Engineer: The target is a bacterial DUF1330 domain-containing protein: MAAYLLGQVNIKDPTLWQQYVKAVGESLTPYKAKVLLRGQWHKQLVGSSQFEQSVVIEFGSGEQLESWFHSPTYQSLVPLRDKAAEVHISSYSN

The starting nanobody is: QVQLQESGGGLVQPGGSLRLSCAASGLTARYYLMSWYRQAPGKERELVATTFSVLPSTQYADSVKGRFTISRDNAKNTVSLQMNSLKPEDTAVYYCNLAATSKRGLSEYWGQGTQVTVSS

Computed backbone of the complex, before any changes:
């Protein structure tokens, strides 16, 4: 039922990234989404990774996650996101 | 091809005002970011103000907050920067920037720049 967004991030411009994170936080409120984790890379235990940060956001459903992602509000932030960082974003269901 | 045309720069005394304008042509993206940057001699280019194509919010550098106002006319694809209470440290070349993301990734466009000089 719940859905999860995994973001993997390499920051290019910390100032723009901070602006993006703030605006994303505001955009999540109507969807009652929760940021479960915002973690800094610590250590590679198995495999390889090229990302310095990971973010996990919980949504009540996959439909809610997709509605938010495709919303005019979030989509307006996409150019800011792409100027600020290299990101990979995927979704998972429980 | 997106093209940006700035106007409105000039010489003004401290405490004065100027209004910069940036007109975008060739724009087809629904979602985009328009910003003003400035670069003073010997300094790195810095972000001054940002507005979004759909999202109603605006963002400002701390150094201009309360003095500068960015506004957008969607019908004309024009962005303006009202600069009040100008100081000598606001002297710079001001650049209009547009960023849009498509299926092919981020595209960025820059104007030619317009000189703003604040001097007694």
């Amino acid at each position: 039922m719940a859905a999860y967004l995994l973001g993997q991030v390499n920051i290019k411009d910390p100032t723009l990234w901070q602006q993006y994170v703030k605006a994303v936080g505001e955009s999540l409120t109507p969807y009652k989404a929760k940021v479960l984790l915002r973690g800094q890379w610590h250590k590679q235990l198995v495999g390889s990774s090229q990302f310095e940060q990971s973010v996990v956001i919980e949504f009540g459903s996959g439909e809610q996650l997709e509605s938010w992602f495709h919303s005019p509000t979030y989509q307006s932030l996409v150019p800011l996101r792409d100027k600020a960082a290299e990101v990979h974003i995927s979704s998972y269901s429980n | 091809q997106v093209q940006l045309q700035e106007s409105g720069g000039g010489l003004v005394q401290p405490g004065g005002s100027l209004r910069l304008s940036c007109a975008a042509s060739g724009l087809t993206a629904r979602y985009y970011l328009m910003s003003w940057y400035r670069q003073a001699p010997g300094k790195e280019r810095e972000l001054v103000a940002t507005t979004f194509s759909v999202l109603p919010s605006t963002q400002y550098a701390d150094s201009v907050k309360g003095r500068f106002t960015i506004s957008r006319d969607n019908a004309k694809n024009t962005v303006s920067l009202q600069m009040n209470s100008l100081k000598p440290e606001d002297t710079a070349v001001y650049y209009c920037n547009l960023a849009a993301t498509s299926k092919r990734g981020l595209s960025e466009y820059w104007g030619q720049g317009t000189q703003v000089t604040v001097s007694s």

Analyst: All structures and binding effects here come from computation, not measurement.

Engineer: With each chain numbered sequentially, the first mutant combines Tyr31→Arg in the binder's CDR1 loop with Leu106→Ser in CDR3. What happens?

Analyst: The pair is predicted to be very harmful. In the starting binder, Tyr31 lies against target Pro72, Gln75 and Ser76, and Leu106 against target Asp82 and Lys83. The mutant has no reliable binding pose, so its new contacts are unknown. Trading a ring and a nonpolar branch for polar groups probably costs packing, but neither mutation can be blamed alone. The start remains our working design.

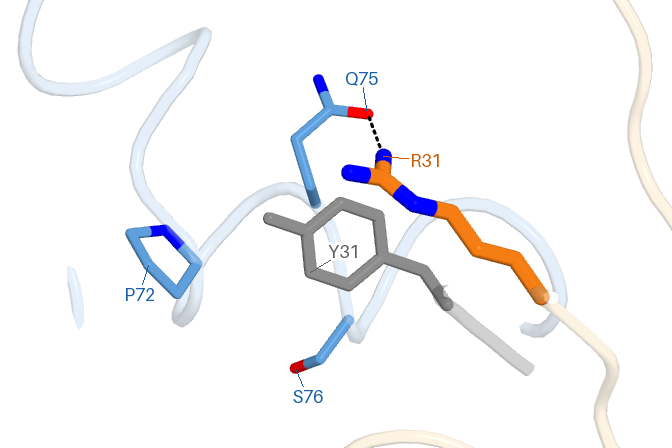
Tyr31→Arg is shown with the old side chain in gray, the new one in orange, and target Pro72, Gln75 and Ser76 in blue. Each close-up shows one of several predicted models, with close polar atoms joined by dashes; the text goes by what most predictions agree on, which may be fewer bonds.

Engineer: What about Leu106→Asp by itself?

Analyst: That is computed to be strongly unfavorable. Leucine's packing against target Asp82 and Lys83 gives way to an uncertain pose. Aspartate could in principle pair with the lysine, but it offers less nonpolar surface and may be repelled by the target's own aspartate.

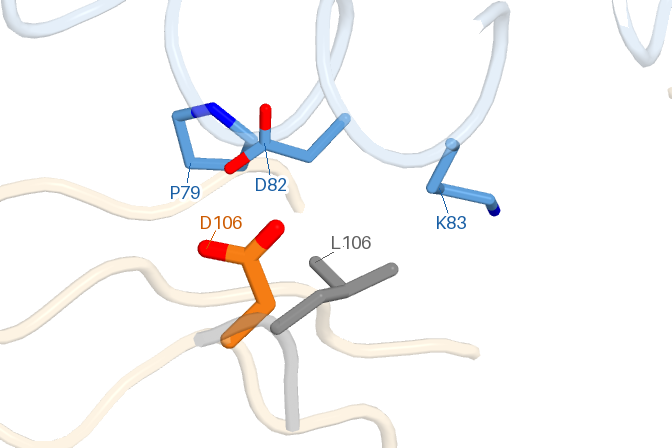
Leu106→Asp is overlaid on the earlier pose beside target Pro79, Asp82 and Lys83.

Engineer: How does Ala99→Gly, also in CDR3, fare?

Analyst: Small as it is, the mutation is predicted to be highly harmful. The alanine touches target Lys83, and with glycine the binder cannot be placed with confidence. Removing the methyl group may both erase that contact and loosen the loop's backbone.

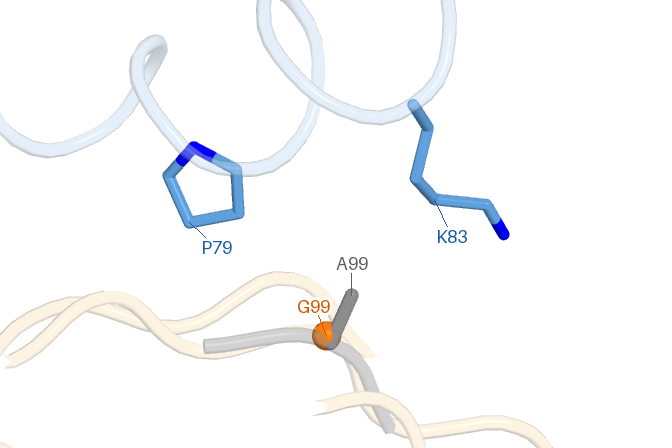
Ala99→Gly is superimposed on the earlier pose near target Pro79 and Lys83.

Engineer: And Phe52→Ser in CDR2?

Analyst: It is computed to be very unfavorable. The phenylalanine covers target Ser76, Leu77 and Leu80, a largely hydrophobic helical patch, while the serine mutant finds no dependable fit. A short, polar side chain is probably a poor cover for those leucines.

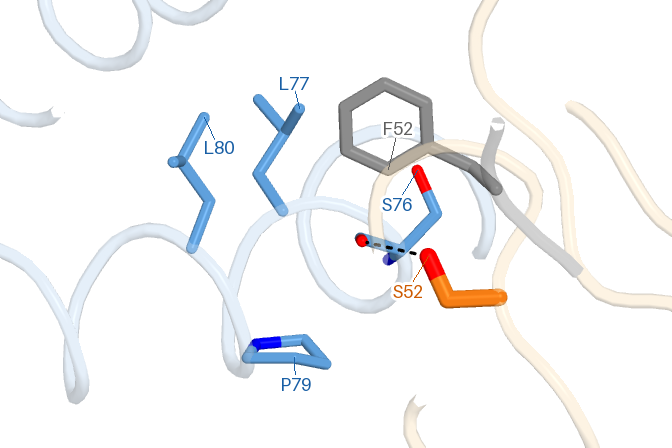
Phe52→Ser appears with target Ser76, Leu77, Pro79 and Leu80.

Engineer: In the same loop, what does Leu55→Gly do?

Analyst: The effect is predicted to be severely harmful. Binder Leu55 rests on target Leu77, and its backbone hydrogen-bonds to target Ser76. Glycine keeps the backbone groups, yet no convincing complex emerges. That suggests the side chain matters, through packing or by steadying the loop.

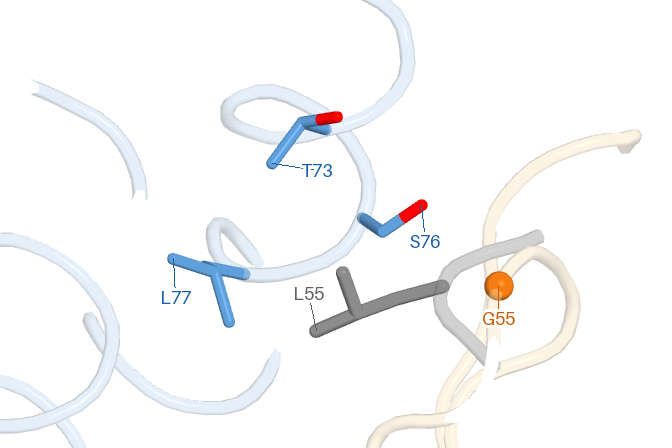
Leu55→Gly is laid over the earlier pose with target Thr73, Ser76 and Leu77.

Engineer: Suppose CDR3 takes Thr101→Val and Leu106→Phe together.

Analyst: Together they are computed to be highly unfavorable. Binder Thr101 touches target Val78 and hydrogen-bonds to target Asp82, which the binder's Leu106 also contacts. Valine lacks the hydroxyl for that bond, and phenylalanine may be too bulky. With both changed and no trustworthy pose, either explanation is tentative.

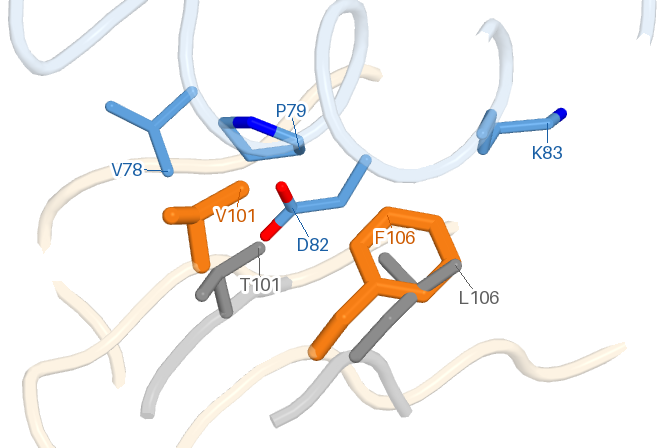
Leu106→Phe and Thr101→Val are placed on the earlier pose near target Val78, Pro79, Asp82 and Lys83.

Engineer: What about a positive charge, with Leu106→Lys?

Analyst: Lysine is predicted to be very harmful there. The binder again has no clear pose. Leucine lies against both target Asp82 and Lys83, so a charge of either sign would have a like charge nearby. I infer that this spot suits a neutral side chain resting on their carbon portions.

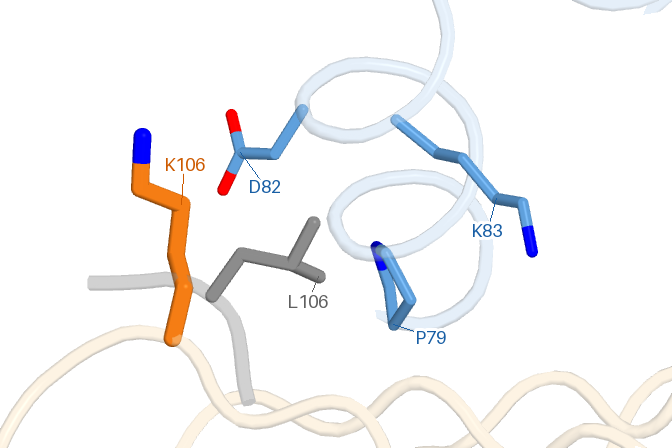
Leu106→Lys is drawn beside target Pro79, Asp82 and Lys83.

Engineer: Farther along CDR3, how does Glu108→Thr turn out?

Analyst: It is computed to be unfavorable by a wide margin. The glutamate packs against target Lys83 and forms a salt bridge with it. Threonine is shorter and uncharged, and the mutant's placement is uncertain, plausibly because the charge pairing is gone. The working design is still the starting sequence.

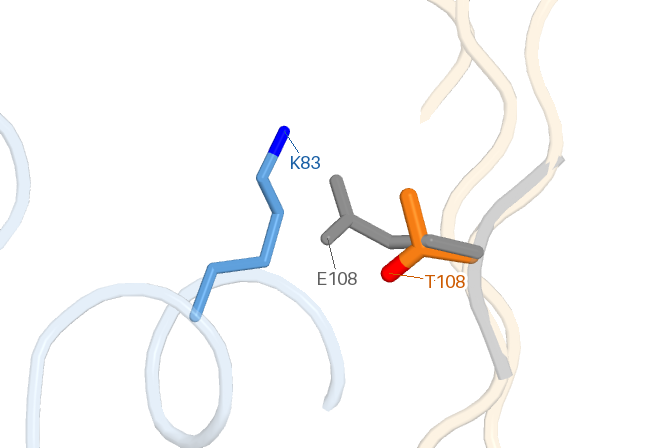
Glu108→Thr is overlaid on the earlier pose next to target Lys83.

Engineer: What comes of Ala100→Val in that loop?

Analyst: This mutation is predicted to be helpful. Both alanine and valine only graze target Pro79, so the contacts do not explain the gain. A branched side chain might restrict the loop's shape, but that is a guess. Val100 joins the working design.

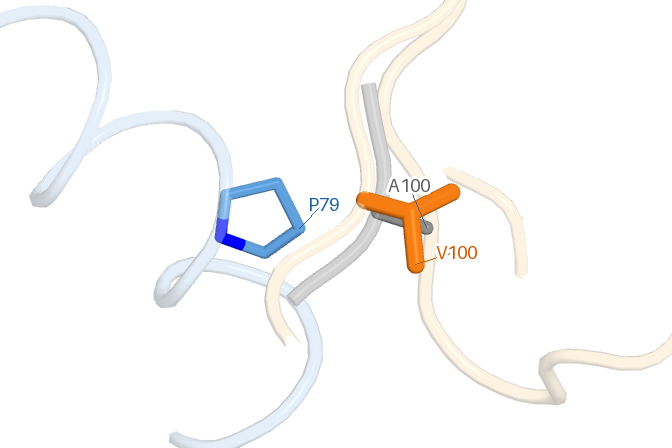
Ala100→Val is shown near target Pro79.

Engineer: And Leu33→Val in CDR1?

Analyst: That is computed to be strongly favorable. Leucine contacts target Leu80, whereas valine contacts both Pro79 and Leu80. Elsewhere, the binder's framework Leu47 now meets target Gln19, binder Thr50 hydrogen-bonds to the same glutamine, and binder Phe52 reaches target Ala23. The shorter side chain may let the binder settle against a second helical stretch. Val33 is carried forward.

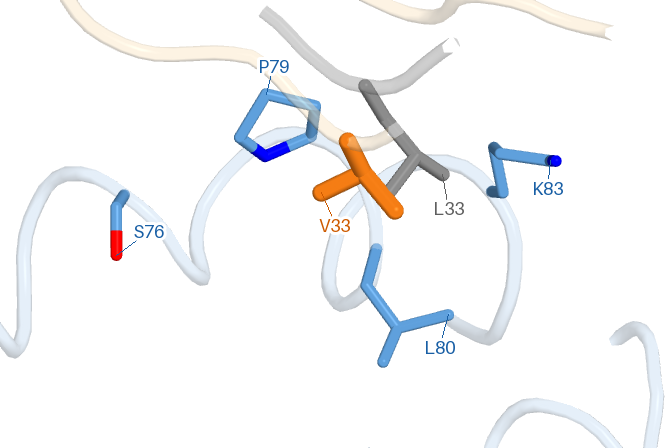
Leu33→Val appears among target Ser76, Pro79, Leu80 and Lys83.

Engineer: How about Thr58→Ser in CDR2 with Ala99→Leu in CDR3?

Analyst: The combination is predicted to be helpful. Binder position 58 makes no lasting target contact with either residue. Leu99 keeps alanine's contact with target Lys83 and adds Pro79. Meanwhile, binder Val33 leaves target Leu80, and binder Tyr37 and Asn97 lose their hydrogen bonds to target Lys83. The added nonpolar packing may outweigh those losses, though the two mutations' effects cannot be separated. Both enter the working design.

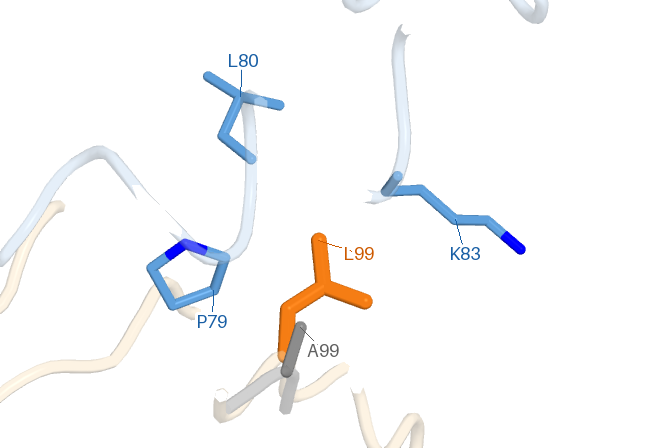
Ala99→Leu is drawn with target Pro79, Leu80 and Lys83.

Engineer: What if CDR2 takes Thr50→Asn and Leu55→Phe?

Analyst: This mutant is computed to be very unfavorable. Asparagine preserves threonine's hydrogen bond to target Gln19. Binder Leu55, however, now sits against target Ala23, Thr73 and Leu77, and phenylalanine moves to Lys22, Ala23 and Glu26.

Binder Val33 regains target Leu80, but binder Val54 and Thr101 lose target Thr73 and Val78, respectively, and binder Gln59 loses its hydrogen bond to the backbone of target Gln19. The larger ring may shift the whole fit, although the asparagine could contribute. Neither mutation is kept.

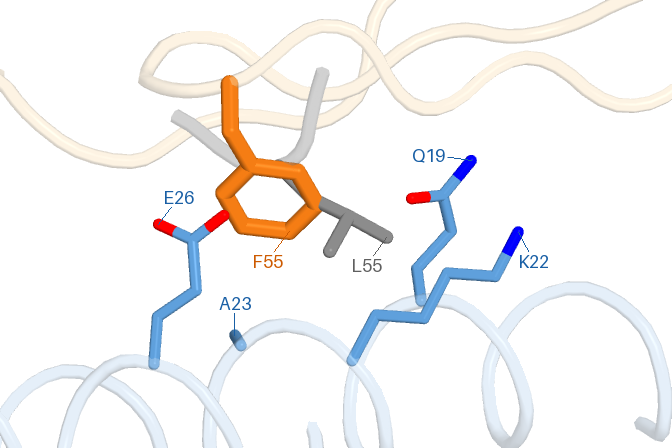
Leu55→Phe is shown by target Gln19, Lys22, Ala23 and Glu26, with the old binder overlaid on the new pose.

Engineer: And Leu55→Asp alone?

Analyst: Aspartate is predicted to be highly harmful. Where leucine nestles among target Ala23, Thr73 and Leu77, it merely brushes Thr73 and Ser76. A carboxylate probably suits this mostly nonpolar site poorly. Taken with the glycine and phenylalanine mutants, this points to a hydrophobic side chain of moderate size, and leucine stays.

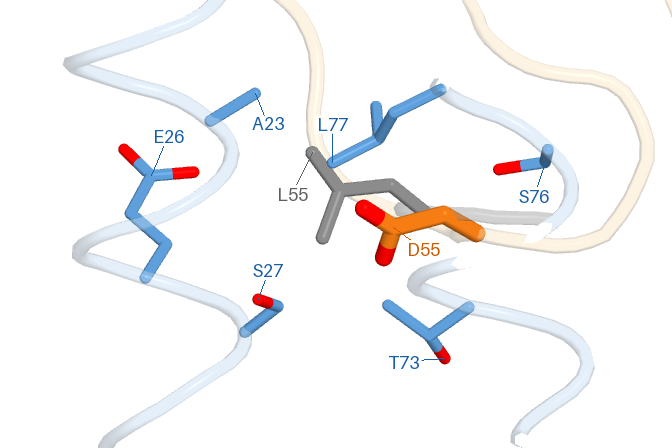
Leu55→Asp appears with target Ala23, Glu26, Ser27, Thr73, Ser76 and Leu77.

Engineer: How does Tyr31→Leu in CDR1 do alongside Leu106→Trp in CDR3?

Analyst: The pair is computed to be unfavorable, though less so than the other setbacks so far. Binder Leu31 keeps target Pro72 and Ser76 but drops Gln75. Trp106 retains leucine's current contacts with target Pro79 and Lys83, and adds packing and a hydrogen bond to Asp82.

Other contacts rearrange. Binder Leu47 moves from target Gln19 to Thr15, while binder Thr50 and Leu55 gain packing against target Gln19 and Glu26, respectively. Binder Val33 loses target Pro79, and binder Val54 loses target Pro72. The new contacts apparently fail to repay the lost ones, and which mutation is responsible is unclear. The working design is unchanged.

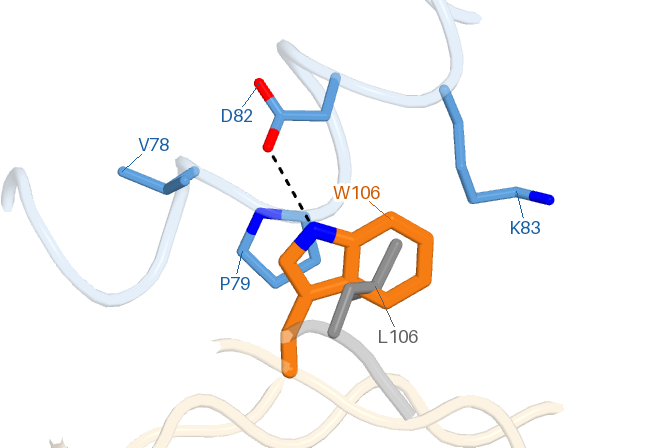
Leu106→Trp is drawn near target Val78, Pro79, Asp82 and Lys83, with the old binder superimposed on the new pose.

Engineer: What does Leu99→Arg do in CDR3?

Analyst: It is predicted to be severely harmful. Leucine lies against target Pro79 and Lys83, while the arginine mutant yields no credible pose. A long, positive side chain may crowd the site and repel the lysine, so leucine is retained.

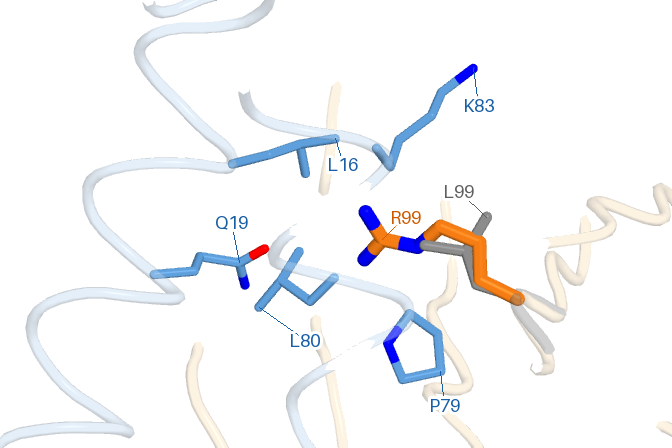
Leu99→Arg is laid over the earlier pose with target Leu16, Gln19, Pro79, Leu80 and Lys83.

Engineer: And Glu108→Tyr in the same loop?

Analyst: The swap is computed to be strongly unfavorable. Tyrosine touches target Lys83 but cannot replace glutamate's salt bridge. Binder Gln59 gains a hydrogen bond to target Gln19, and binder Leu99 reaches target Leu80, yet binder Val33, Leu55 and Thr101 lose target Pro79, Thr73 and Val78, respectively. Since threonine also does badly here, the negative charge is probably what counts. Glutamate stays.

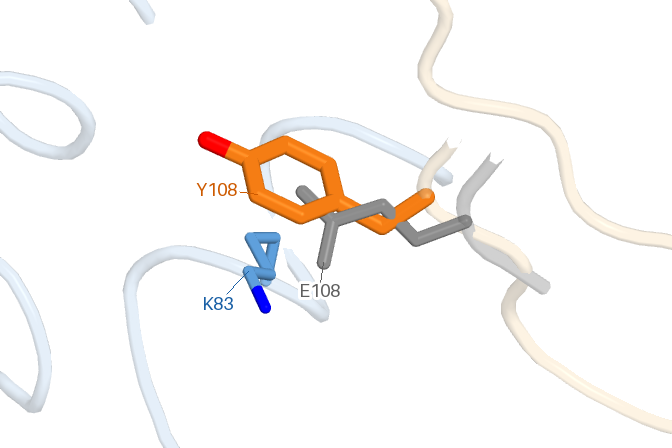
Glu108→Tyr is shown beside target Lys83.

Engineer: Which design comes out best overall?

Analyst: The working design with Leu33→Val, Thr58→Ser, Ala99→Leu and Ala100→Val. Together these are predicted to be very helpful relative to the start, and the interface is modelled with confidence.

Its sequence is: QVQLQESGGGLVQPGGSLRLSCAASGLTARYYVMSWYRQAPGKERELVATTFSVLPSSQYADSVKGRFTISRDNAKNTVSLQMNSLKPEDTAVYYCNLLVTSKRGLSEYWGQGTQVTVSS

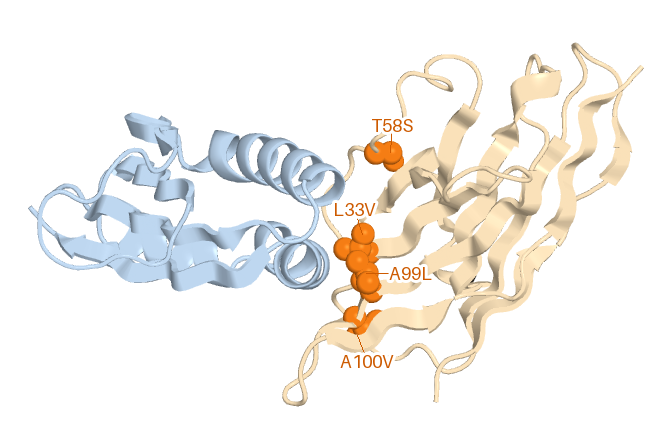
The whole final complex shows the target in pale blue and the binder in pale orange, with side chains that differ from the start as orange spheres.

Engineer: So what does this target want from a binder?

Analyst: The predictions favor well-sized nonpolar side chains across its helical face. Binder Phe52 and Leu55 cover the patch around target Ala23 and Leu77, while binder Val33, Leu99, Thr101 and Leu106 gather around target Pro79. Valine is much preferred to leucine at binder position 33, and also to alanine at 100, for less obvious reasons. Binder Tyr31 and Val54 cover target Pro72 and Ser76, though neither is changed in isolation.

Among polar contacts, the best supported is the salt bridge from binder Glu108 to target Lys83. The final model also has binder Thr50 and Gln59 hydrogen-bonding to target Gln19, and binder Ser57 to target Glu26.

On the binder, the predictions argue against removing the charge at 108, shrinking 52 to serine, or putting glycine at 55 or 99. They also disfavor aspartate at 55, arginine at 99 and either charge at 106. Aromatic rings at 55 or 106 look risky too, though that evidence comes only from double mutants.